Side-chain changes in a minibinder against a DUF5615 protein

The target is a bacterial DUF5615 domain-containing protein, possibly just one domain of it. Its binding site spans a helix, a strand and the adjoining loops.

The target sequence is: MKIRFQADVDLNHIIVKATLRRESLIDFQSAQTANLDSLSDLEVLAVAARLGRVLVSHDRKTMPLNFSEFITQTRSSGVIIIPQNISIRAAVEDIVLIWEASEAEEWINRIHILPL

The starting design is a 93-residue helical minibinder: MTEEEKARDDLAAQLYVQLQYIVQENAYIVKKLIAQGNYGFAEKIREEIEESEAFIKVIFKLNYNVTVAQVESLIEFINKLEDSKDEFYRLQQ

Here is the predicted structure of the unmutated complex.
């Protein structure tokens, strides 16, 4: 099954737009569409898991610990962390590669910090 | 689920995430070693990463009833990759 992505509130929207421009078949939902404003990390993880989407976030400080707590009770579709210090081009290239080269099933309970 | 089983599952989830991070750190180290021409050390670490990734694929597709042996395996994989990371940084000095 192809990966479907969920943008966290803190994700640079240029990354979402550039990903869709590079590959229009990618399903990358905005934080606004999912009503993620004001939700805690655990609540955001729950929304992404319920939707079967890989969460894409800039939060490398608290999201990893919240993810470890979340997966003790609930199956996650996965998390990708994009550090602030990688270029938008590099982030987009890696997201497209992940979508092309892997399946959604491979991302269950997985967390990965870019770059690949 | 008993209190002991829950505590074991909670610890395993923390170790599982920690293992995923140390694998990623060591994958970066492999890239550096290749750029430096140290192919022997790069191959050793790559093999350790492959062992850890194979275990990750088996153990955490589901979120329940981790055994003591599985917790011990998580710790062993983490320690092996931590040792490789420490060795790399010693060689950089």
């Amino acid at each position: 099954m192809k990966i479907r992505f969920q943008a966290d509130v803190d994700l640079n929207h240029i990354i979402v737009k550039a990903t869709l421009r590079r590959e229009s078949l990618i399903d990358f939902q905005s934080a606004q569409t999912a009503n993620l404003d004001s939700l805690s990390d655990l609540e955001v993880l729950a929304v992404a898991a319920r939707l079967g989407r890989v969460l894409v976030s800039h939060d490398r400080k608290t999201m990893p610990l919240n993810f470890s707590e979340f997966i003790t009770q609930t199956r996650s579709s996965g998390v990708i962390i994009i550090p602030q210090n990688i270029s938008i081009r590099a982030a987009v290239e890696d997201i497209v590669l992940i979508w092309e080269a892997s399946e959604a099933e491979e991302w269950i309970n997985r967390i990965h910090i870019l770059p690949l | 689920m008993t209190e002991e089983e829950k505590a074991r599952d909670d610890l395993a989830a923390q170790l599982y995430v920690q293992l995923q991070y140390i694998v990623q750190e060591n994958a970066y180290i492999v890239k550096k070693l290749i750029a430096q021409g140290n192919y022997g050390f790069a191959e050793k670490i790559r093999e350790e990463i492959e062992e850890s990734e194979a275990f990750i694929k088996v153990i955490f597709k589901l979120n329940y009833n981790v055994t003591v042996a599985q917790v011990e395996s998580l710790i062993e994989f983490i320690n092996k990759l931590e040792d490789s990371k420490d060795e790399f940084y010693r060689l950089q000095q």

All structures and binding outcomes here are computed, not measured.

The binder's first helix makes most of the contacts. Its A13, Y16, V17 and Y21 lie along the target helix carrying P64 and I71, while its Q20 and Q24 meet the target backbone between N109 and I113. The binder's second helix faces target R110. Each variant is one change to the baseline, the best design so far.

Q24H replaces a first-helix glutamine that hydrogen-bonds to the backbone of target I111 and I113 and rests against H112. Computed binding is far weaker, and the variant has no reliable placement on the target. The rigid ring probably fits poorly so close to the strand.

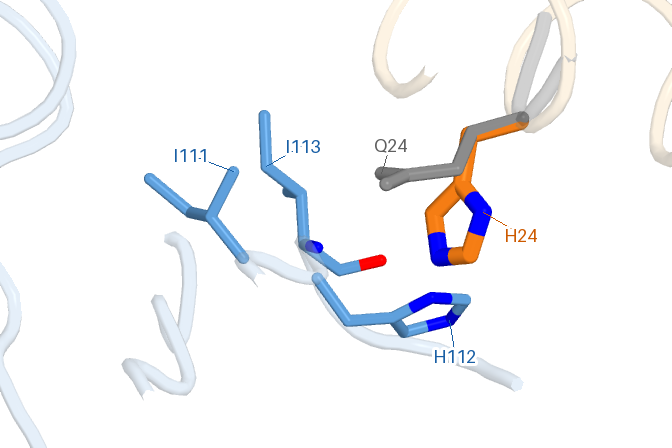
Q24H laid onto the baseline pose, with the old side chain in gray, the new one in orange, and target I111, H112 and I113 in blue. Dashes in these pictures mark polar contacts in a single prediction; the text counts only contacts that most of the models share.

E53F replaces the second-helix glutamate that forms a salt bridge with target R110. The baseline is predicted to remain much the better binder. No convincing complex emerges, plausibly because phenylalanine leaves the arginine without its charged partner.

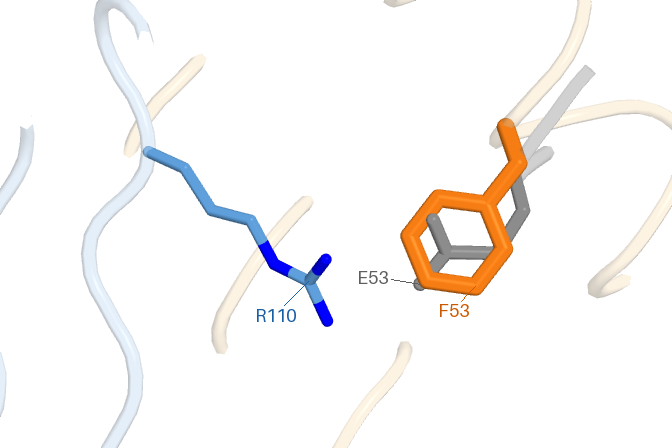
The binder's E53F change beside target R110.

K31H alters a first-helix lysine that hydrogen-bonds to the backbone of L116, the target's terminal residue. The variant shows essentially unchanged predicted binding, so the baseline stays. Histidine makes no lasting contact, which suggests that the lysine's bond contributes little.

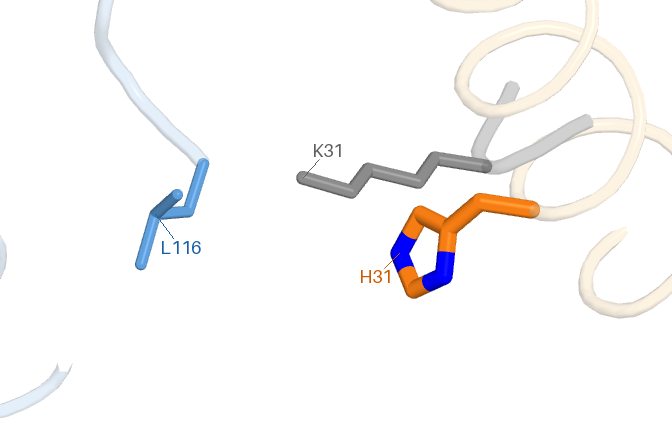
The binder's K31H change beside target L116.

Y21M exchanges a first-helix tyrosine lying against target P64 and I113. With methionine introduced, predicted affinity rises, and this becomes the baseline. Methionine touches the same residues, so the gain probably lies in fit: a flexible, nonpolar chain may settle between proline and isoleucine more easily than a rigid ring.

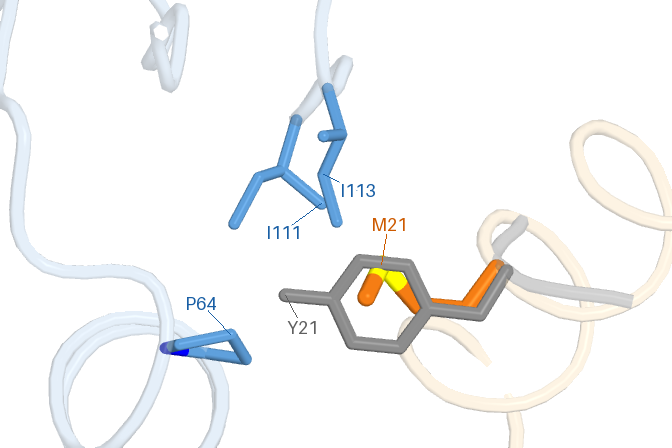
The binder's Y21M change among target P64, I111 and I113.

Y64S shortens a binder loop residue that has no consistent target contact. Binding is expected to persist at about the same level, and tyrosine is kept. Serine makes no regular contact either, so the position seems to matter little in this baseline.

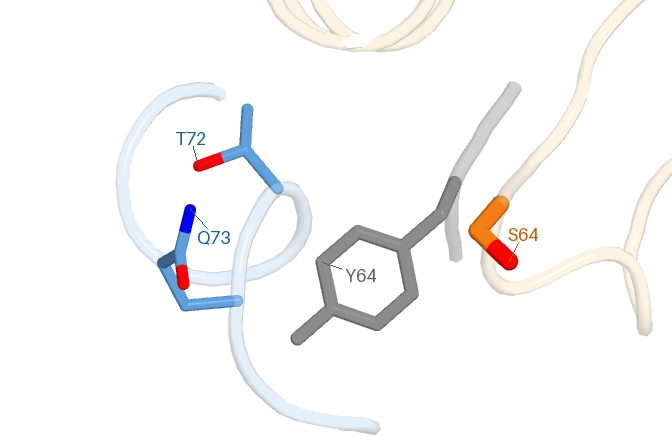
The binder's Y64S change with target T72 and Q73.

V17W puts tryptophan where the first helix meets target F67 and S68. As modelled, this variant binds much worse. Its position on the target is uncertain, and I suspect the indole is too large for the space between the helices.

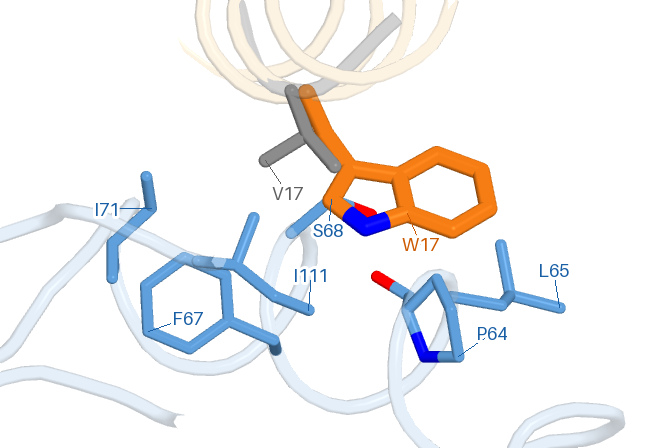
V17W laid onto the baseline pose, with target P64, L65, F67, S68, I71 and I111.

E53Y puts tyrosine in place of the glutamate paired with target R110. Computed binding is weaker. The tyrosine finds no regular partner, although binder F60 now touches target N109 and binder Y64 hydrogen-bonds to the backbone of target I71. These additions apparently do not make up for the salt bridge.

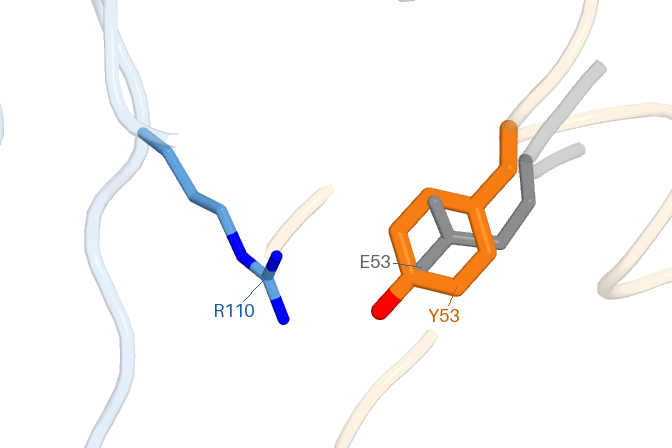
The binder's E53Y change beside target R110.

Q24E turns the amide bonded to the backbone of target I111 and I113 into a carboxylate. The baseline is expected to bind far better than this variant, which has no dependable pose. Since the shape hardly changes, the likely trouble is a negative charge near backbone carbonyls, partly cut off from water.

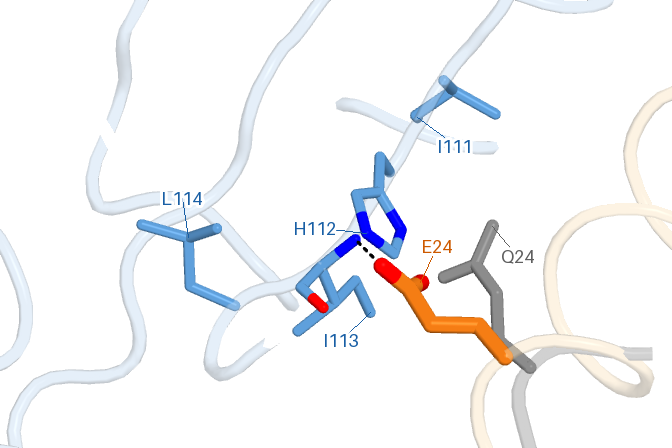
The binder's Q24E change beside target I111, H112, I113 and L114.

V17Y replaces the valine against target F67 and S68 with tyrosine. The variant shows far poorer predicted binding. The binder sits differently, and the tyrosine holds no consistent contact. As with tryptophan, a large ring seems incompatible with the original packing.

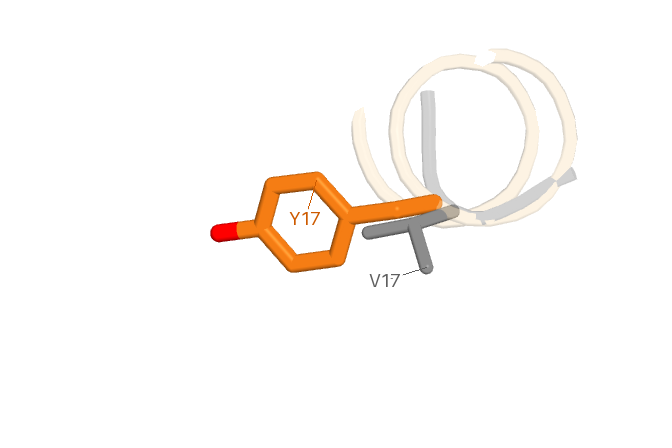
V17Y, with the baseline binder laid onto the variant's pose.

Q20H changes a first-helix glutamine that hydrogen-bonds to the backbone of target N109 and I111 and leans on R110. With histidine there, modelled affinity falls sharply, and no well-defined complex remains. Glutamine's amide can donate and accept hydrogen bonds at the end of a flexible chain, with a reach and geometry that histidine probably cannot match.

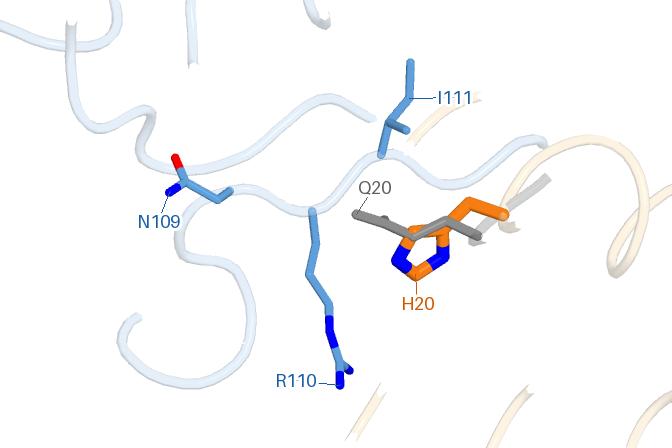
The binder's Q20H change beside target N109, R110 and I111.

M21W enlarges the methionine lying against target P64 and I113. Binding is predicted to deteriorate greatly. Tryptophan keeps the contact with P64 but loses I113, while binder V17 picks up target I71. The indole seems unable to fit between the target's helix and strand as methionine does.

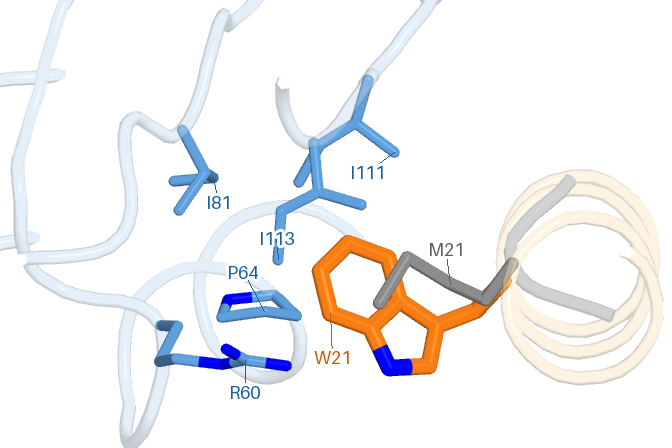
The binder's M21W change among target R60, P64, I81, I111 and I113.

Q20F substitutes phenylalanine for the glutamine bonded to the backbone of target N109 and I111. The prediction is that it binds much worse, with no trustworthy placement. The ring cannot make those hydrogen bonds, and together with Q20H this points to a need for the amide.

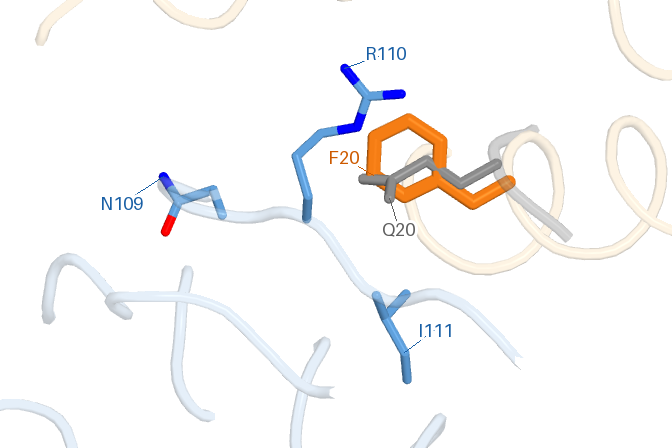
Q20F laid onto the baseline pose, with target N109, R110 and I111.

D9K reverses the charge of an aspartate early in the first helix that only grazes target T72. Computed binding is far tighter, and D9K joins Y21M in the baseline. Lysine lies against T72 and hydrogen-bonds to its backbone. Binder Q14, F60 and Y64 also gain contacts with target L65, N109 and I71, respectively. The longer, positive side chain may suit the exposed carbonyls at the end of the target helix and help seat the whole binder.

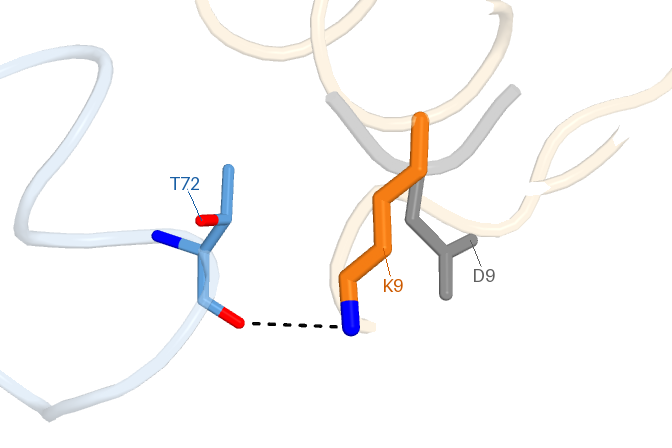
The binder's D9K change beside target T72.

A13L enlarges a first-helix alanine that now just brushes target S68, I71 and T72. The baseline is predicted to stay ahead by a wide margin. Leucine presses against I71 and T72, and binder D10, V17 and Q20 gain contacts with target T72, I71 and I111, respectively. However, binder K9 loses its hold on T72 and binder Q14 leaves target L65. The added bulk probably shifts the helix out of a better position.

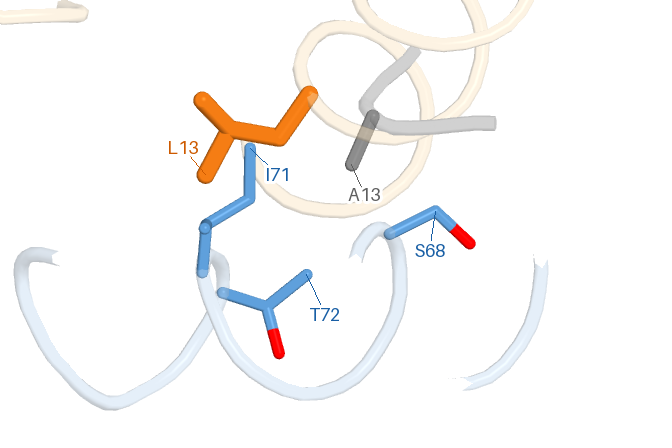
The binder's A13L change beside target S68, I71 and T72.

I56W replaces a second-helix isoleucine in light contact with target R110. The variant shows much poorer modelled binding. Tryptophan makes no sustained contact with the target, and losing so slight a touch does not explain so large a drop.

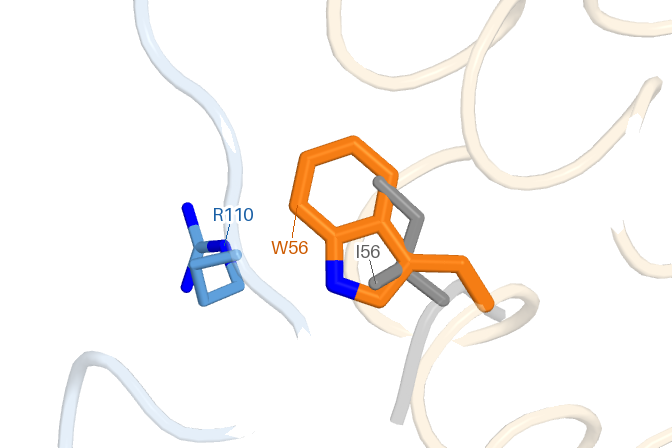
The binder's I56W change beside target R110.

Q24S shortens the glutamine that bonds to the backbone of target I111 and I113 and rests on H112. With serine introduced, predicted affinity rises, and the change is kept. Serine gives up the backbone bonds, hydrogen-bonds to H112 and sits against both H112 and I113. Binder Q20 adds a hydrogen bond to target R110 and packing against I111, and binder V17 reaches target P64, though binder K9 loses its backbone bond to target T72. A small, neutral polar residue may let the helix settle closer to the strand.

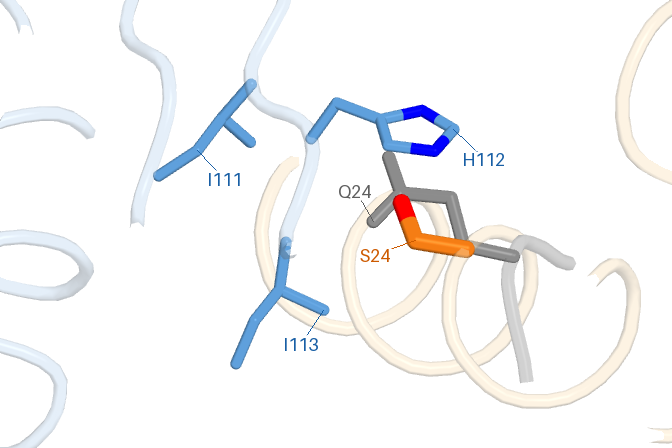
The binder's Q24S change beside target I111, H112 and I113.

The best design overall carries D9K, Y21M and Q24S. It is predicted to bind far better than the starting design, and its interface is modelled with confidence.

Its sequence is: MTEEEKARKDLAAQLYVQLQMIVSENAYIVKKLIAQGNYGFAEKIREEIEESEAFIKVIFKLNYNVTVAQVESLIEFINKLEDSKDEFYRLQQ

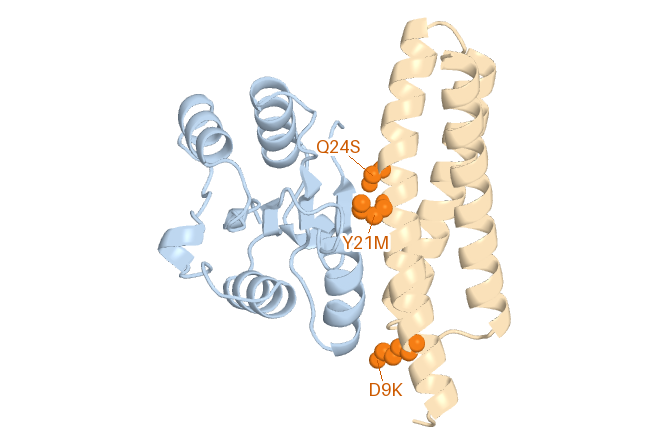
The whole final complex, with the target in pale blue, the binder in pale orange, and the D9K, Y21M and Q24S side chains as orange spheres.

For this target, the predictions favor a binder helix that combines close nonpolar packing with well-placed polar groups. Against the target helix, they prefer small residues, alanine at binder position 13 and valine at 17, with lysine at 9 reaching target T72. At 21 they prefer flexible methionine, which spans target P64, I111 and I113. Along the strand, they favor glutamine at 20 for the backbone of target N109 and I111, serine at 24 for target H112, and glutamate at 53 to pair with target R110.

Binder Y16 against target I71 and N109, binder E25 paired with target R60, and binder Y28 on target P115 and L116 extend the final interface, though no variant tests them. Binder positions 31 and 64 each tolerate the one substitution tried. What the predictions argue against is leucine at 13, large rings at 17, tryptophan at 21 or 56, histidine or glutamate at 24, and aromatic replacements for the amide at 20 or the charge at 53.